# Designing a minibinder against a strand and helix of RsbW

The site poses a mixed chemical problem: a binder must satisfy the backbone of an exposed strand while also fitting a helix that displays both hydrophobic side chains and arginines. The target is the serine/threonine-protein kinase RsbW from Actinomycetota, possibly one domain of it, and the binder has 69 residues. Nothing here comes from an experiment: all structures and binding effects are computed.

Target sequence: MTAQPSGADAPTTVSIAAGPLVGPILRRVVGMLAARADLPLDRLDDAVLVADLIAARAPAHVLHGTVDVAFEPGPRTLSLRVGPLRPGGGDALVVDAAVPGVGNVIEQLADELRVAPEGEREFLLVRLEYANAAN

Starting binder: SDDDEIEVELIDEETGQKTTIRFPSADEAFLFLYQLGDFRPELLSAEDGVARFRQVIAGHTYSVTLRPR

Predicted complex (target, then binder):
């Protein structure tokens, strides 16, 4: 609970019409923000992979035909709030990212992953941290 | 304000589909725009705090507007 937001009275947000731009835009924004949060190269690659998975899966679960994401970069962290999604859409999005024999890629890469209900909507929350400083 | 939030709006010139991105600063919005497409964006106008560009992404042409919010 001890969050320290960095420079974020106005978070970066995207609202992308479901279609060919979801992947390119989400990948680019996530890469920019992960780099500005000082994530190391392997976590930056992880963040981009998470963005790709969200871009591929989120369109099927969004409430209104746009993929909406709010970002909060921090010192050495990046958080994403994906939605609004249809009821059950957060769990479904995560399940869609599962790879047989490998497991759930978003769960493996994210330091926090949860579905947050908000009234009759829900949101998927993803956080990436500087997780490999020991190496 | 000290850093006006900047909205970037892309409109696909063929379909009319709209995408918006809101950045907390102009620096982030311009960095995004210059990294997004295959080519540097073409500045079309800049007046009254609103900048307009043309951008090509994966063979599709977009009208791009940056404005304070």

Initially, the binder's strand 2 pairs with the target strand at Thr13 and Ser15. Its helix 1 faces the target's Ile25, Arg28, Val29, Met32 and Arg36, while strands 4 and 5 reach the target's Leu21. Each trial makes one mutation in the working design, the best so far, and is compared with it.

## Helix 1 and the binder's sheet

Trial 1 changes Gln35 to Gly, which is strongly favored by the calculation. In helix 1, the glutamine rests against the target's Arg28 and makes a backbone hydrogen bond to it. Glycine only grazes that arginine, but the backbones of binder residues Leu31 and Phe32 now bond to it, and binder Thr19 gains a bond to the backbone of target Ala17. Removing the side chain probably lets Arg28 settle closer to the helix. Gly35 enters the working design.

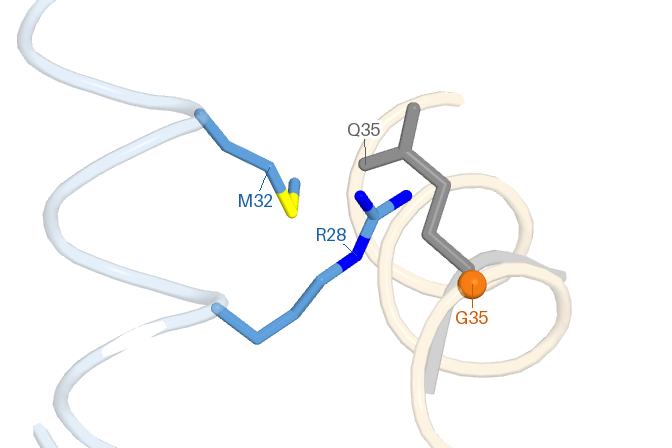
Gln35 to Gly near the target's Arg28 and Met32, with the old side chain gray, the new residue orange and target residues blue. Throughout, dashed lines are the polar contacts of just the one model drawn; some don't hold up in repeat predictions, and the text doesn't count them.

Trial 2, Ile21 to Tyr, is predicted to be severely damaging. The isoleucine projects from strand 2 onto the target's Val14 and Ile25. With tyrosine, the model finds no reliable placement for the binder, so new contacts cannot be read. A large, polar-tipped ring may not fit between the target's strand and helix.

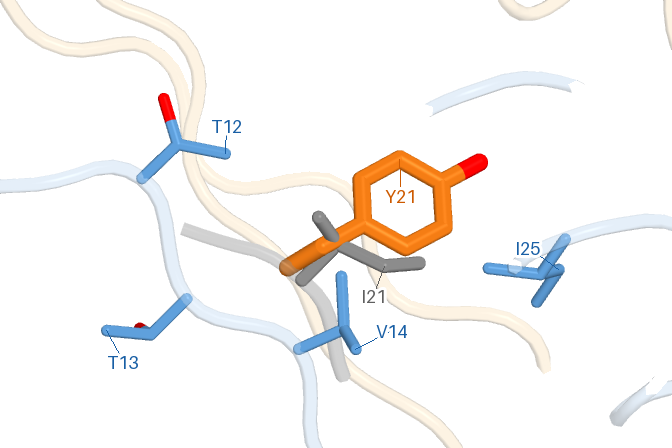
Ile21 to Tyr, with target residues Thr12, Thr13, Val14 and Ile25.

In trial 3, His60 to Tyr leaves the computed outcome essentially unchanged. This strand 5 histidine has no consistent partner on the target, whereas tyrosine reaches Pro20. An added contact does not necessarily improve a design, and His60 stays.

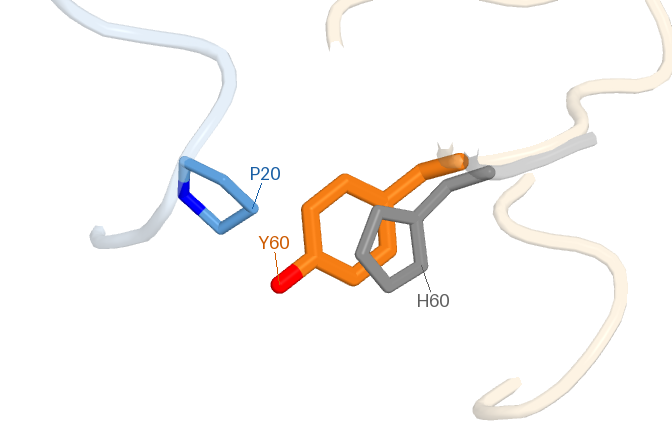
His60 to Tyr beside the target's Pro20.

Leu31 to Ile, in trial 4, is predicted to be tolerated, without benefit. Both isomers lie against the target's Met32 and keep the backbone bond to Arg28, suggesting that the branching pattern matters little. Leucine is retained.

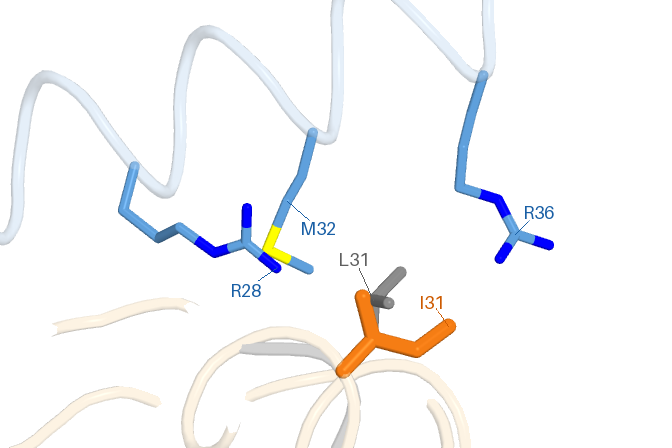
Leu31 to Ile, facing the target's Arg28, Met32 and Arg36.

Trial 5 replaces Thr20 with Asn, and the calculation is indifferent. Either residue pairs with the target's Ser15 through main-chain atoms, an interaction that needs no particular side chain. The mutation is not kept.

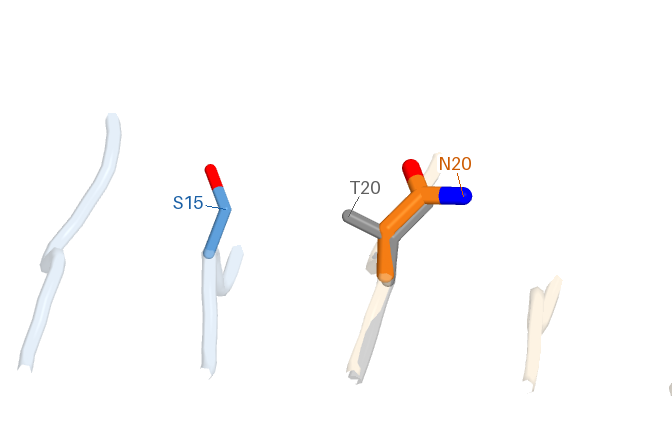
Thr20 to Asn opposite the target's Ser15.

In trial 6, Leu31 to Gln is computed to be neutral. Glutamine preserves the contacts with the target's Met32 and Arg28 and adds a hydrogen bond to Arg36, while binder Leu36 comes to touch Arg28. The position evidently accepts a polar group, but the extra bond earns it no place in the working design.

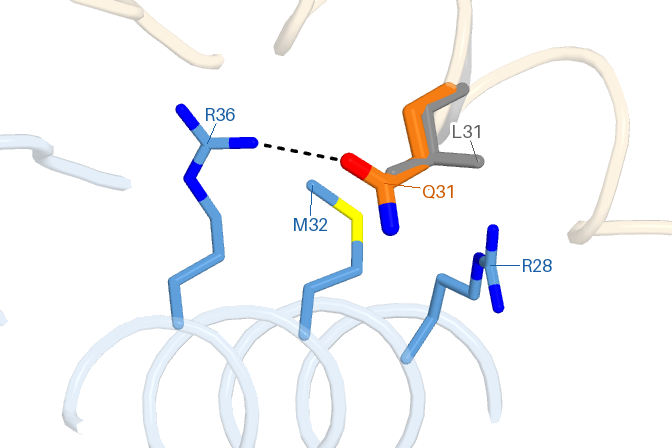
Leu31 to Gln, with Arg28, Met32 and Arg36 of the target.

Trial 7, Ile57 to Thr, is predicted to be harmless. The smaller residue on strand 4 gives up most of isoleucine's contact with the target's Leu21, so that contact appears dispensable. With nothing gained, Ile57 remains.

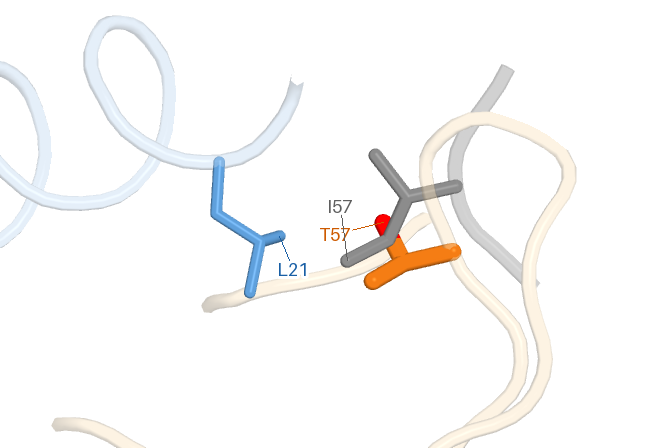
Ile57 to Thr near the target's Leu21.

## The Arg36 end of the site and the N-terminal loop

Trial 8 changes Leu31 to Glu and is predicted to be advantageous. Glutamate keeps the contact with the target's Met32 and the backbone bond to Arg28, and forms a salt bridge with Arg36, which binder Glu28 relinquishes. Binder Leu36 also shifts from the target's Pro24 to Arg28. Since the similarly shaped glutamine brings no gain, negative charge is the likely cause, apparently better placed here than at Glu28 alone. Glu31 is carried forward.

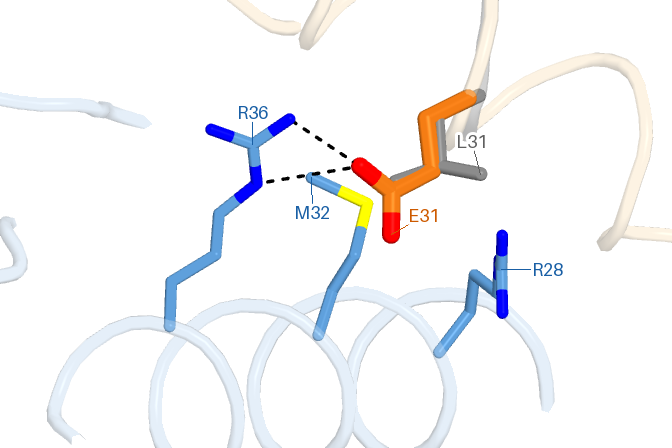
Leu31 to Glu among the target's Arg28, Met32 and Arg36.

Glu5 to Lys, in trial 9, makes no appreciable difference to the prediction. The loop glutamate merely brushes the target's Ala10, and lysine finds no lasting contact. Charge seems unimportant this far out, and Glu5 stays.

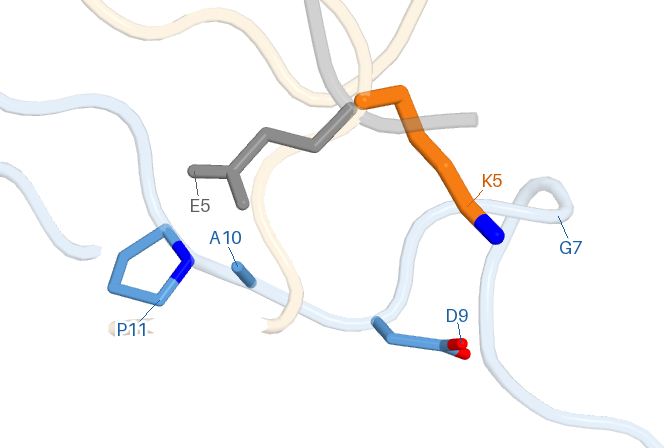
Glu5 to Lys, with the target's Gly7, Asp9, Ala10 and Pro11.

## The phenylalanines and the paired strand

Trial 10, Phe32 to Leu, is disfavored by the calculation. From helix 1, the ring spans the target's Ile25, Arg28, Val29 and Met32. Leucine reaches only Arg28 and Met32, and the backbone bond to Arg28 disappears. Hydrophobicity alone seems insufficient where a broad side chain is needed to cover the helix face. Phe32 is retained.

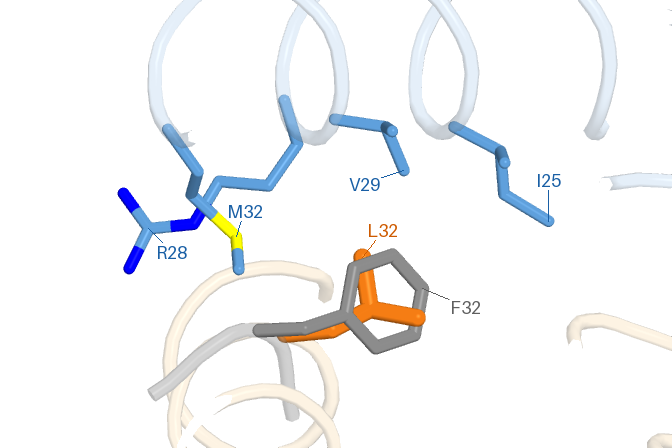
Phe32 to Leu against the target's Ile25, Arg28, Val29 and Met32.

In trial 11, Phe23 to Leu is predicted to be tolerated, with no net gain. At the end of strand 2, phenylalanine touches the target's Thr12 and Met32, and leucine keeps only Thr12. New contacts elsewhere, including binder Thr19 with target Leu21 and binder His60 with target Pro20, may compensate. The working design is unchanged.

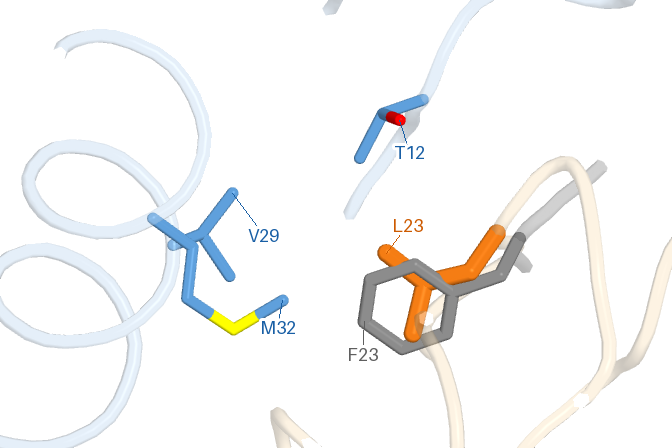
Phe23 to Leu, with target residues Thr12, Val29 and Met32.

Trial 12 changes Arg22 to Leu, which is computed to be neutral and is not adopted. The main-chain hydrogen bond with the target's Thr13 survives. As at binder position 20, the backbone appears to do the work.

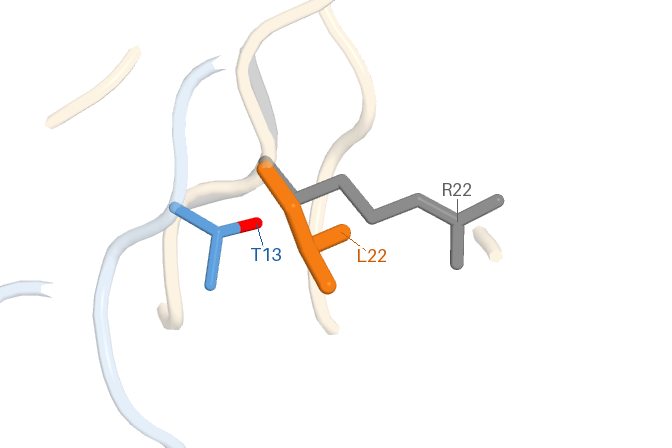
Arg22 to Leu opposite the target's Thr13.

With Phe23 to Asn, in trial 13, the design is much less likely to bind, by the model. Asparagine leaves the target's Thr12 and Met32 for Ala10 and Pro11, bonding to the backbone of the latter. Binder Glu31 loses Met32 and its salt bridge to Arg36, which reverts to Glu28, and binder Phe32 loses its bond to Arg28. Given that leucine is tolerated, position 23 probably needs nonpolar bulk to keep helix 1 seated. Phe23 stays.

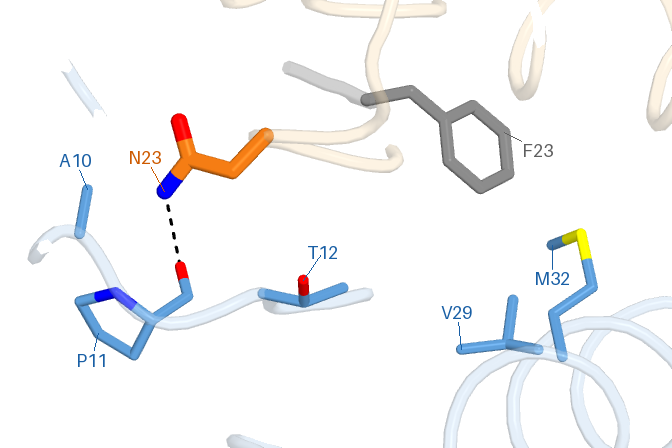
Phe23 to Asn, with the target's Ala10, Pro11, Thr12, Val29 and Met32.

## Helix 1 along the target's arginines

Trial 14, Gly35 to Ala, is computed to be highly unfavorable. Alanine makes its own backbone bond to the target's Arg28, as the original glutamine does, but the bonds from binder Glu31 and Phe32 vanish, along with that from binder Thr19 to target Ala17. This reverses the pattern of trial 1 and suggests that even a methyl group obstructs the close approach. Glycine remains.

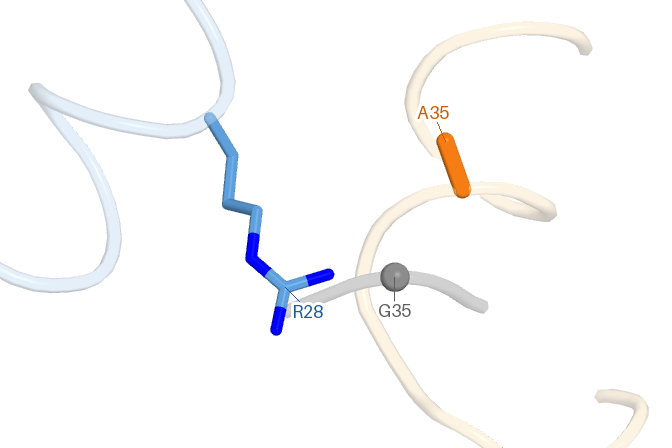
Gly35 to Ala next to the target's Arg28.

In trial 15, Leu36 to Lys is predicted to be harmful and is discarded. Leucine lies against the target's Ile25 and Arg28. Lysine loses the former and scarcely reaches the latter, and binder Phe32 parts from target Met32. Both the lost hydrophobic contact and a positive charge near Arg28 may contribute.

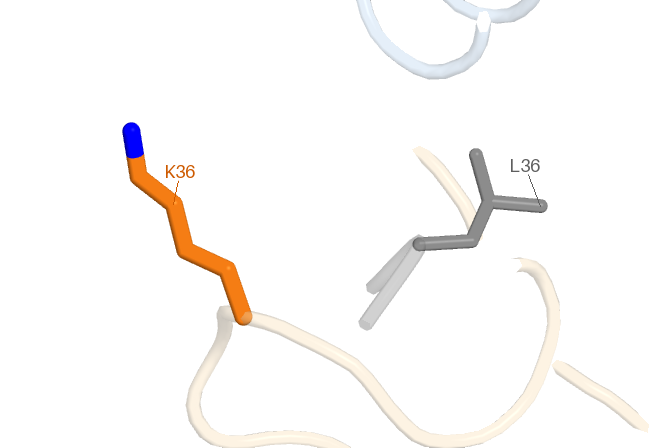
Leu36 to Lys, with the old binder superimposed on the new pose and no target residue close enough to be drawn.

Trial 16 changes Glu31 to Lys, and the calculation disfavors it. Lysine still touches the target's Met32 and keeps the backbone bond to Arg28, but cannot form a salt bridge with Arg36. Binder Glu28 resumes that pairing, apparently without making up the loss. Glu31 is kept.

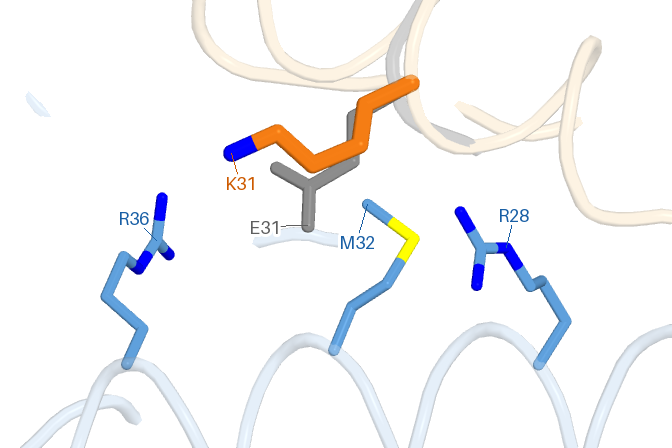
Glu31 to Lys, facing the target's Arg28, Met32 and Arg36.

Glu31 to Arg, in trial 17, is also computed to be unfavorable. The backbone bond to the target's Arg28 persists, but both the Arg36 salt bridge and the Met32 contact go. The two basic variants support a preference for negative charge between the target's arginines, and glutamate again stays.

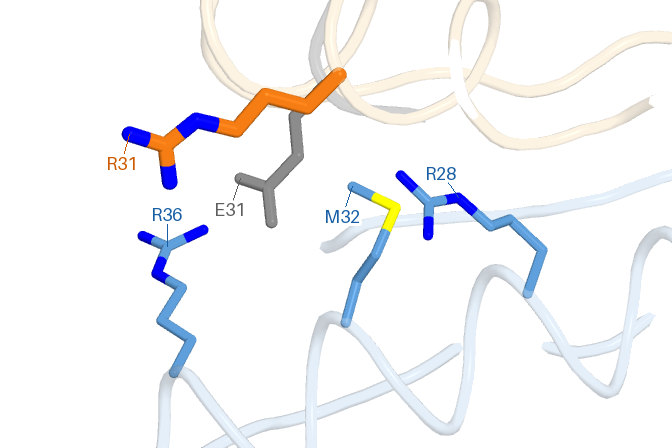
Glu31 to Arg, with the target's Arg28, Met32 and Arg36.

## Strand 5 beside the target's Leu21

Trial 18, Tyr62 to Trp, makes the design less likely to bind, by the model. Either ring contacts the target's Leu21. Binder Thr19, however, loses its bond to target Ala17 and gains contact with Ile25. The larger ring may crowd this corner, though the contacts do not establish that. Tryptophan is not adopted.

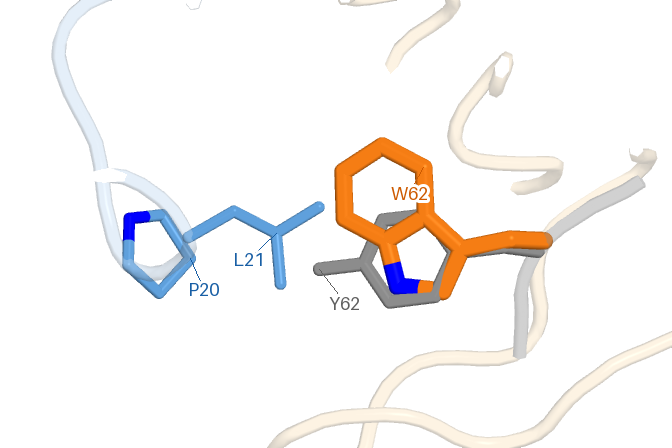
Tyr62 to Trp near the target's Pro20 and Leu21.

Trial 19, Tyr62 to Leu, is predicted to be helpful. Leucine makes only marginal contact with the target's Leu21, but binder Lys18 now pairs its backbone with target Ala17, and binder His60 reaches Pro20. Binder Ile21 and Ile57 lose contact with target Ile25 and Leu21, respectively. Thr19 shifts just as it does with tryptophan, so that shift cannot explain the opposite outcomes. A smaller side chain plausibly leaves room for longer strand pairing. Leu62 joins the working design.

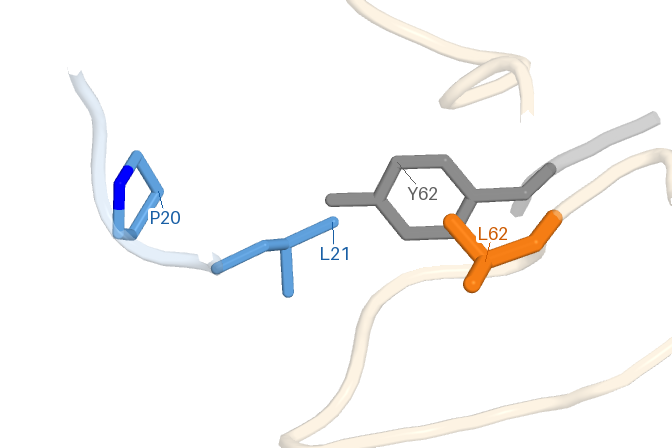
Tyr62 to Leu near the target's Pro20 and Leu21.

## The resulting interface

The best design overall carries Gln35 to Gly, Leu31 to Glu and Tyr62 to Leu. The calculation strongly favors it over the start and models its interface with confidence.

Final binder: SDDDEIEVELIDEETGQKTTIRFPSADEAFEFLYGLGDFRPELLSAEDGVARFRQVIAGHTLSVTLRPR

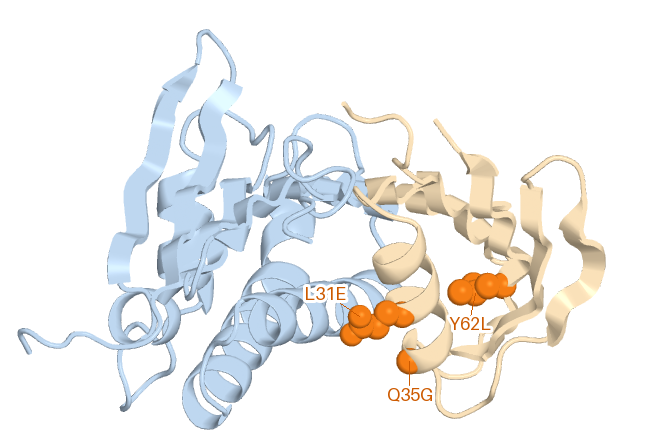
The final complex, with the target pale blue, the binder pale orange and side chains that differ from the start shown as orange spheres.

## What the target asks of a binder

The predictions favor a binder strand that pairs with the target's Thr13, Ser15 and Ala17, with latitude in the side chains at binder positions 20 and 22. Nonpolar residues appear to carry the neighboring surface: isoleucine at binder position 21 against target Val14, phenylalanine or leucine at 23 against Thr12, phenylalanine at 32 across the helix face, and leucine at 36 against Ile25.

Near the target's arginines, the model prefers glycine at binder position 35, leaving backbone access for Arg28, and glutamate at 31 to pair with Arg36. At binder position 62 it prefers leucine to either aromatic tried, while the changes tested at 5, 57 and 60 matter little.

The predictions argue most strongly against a side chain at binder position 35, tyrosine at 21 and asparagine at 23. They also discourage positive charge at 31 or 36, shrinking Phe32 to leucine, and enlarging position 62.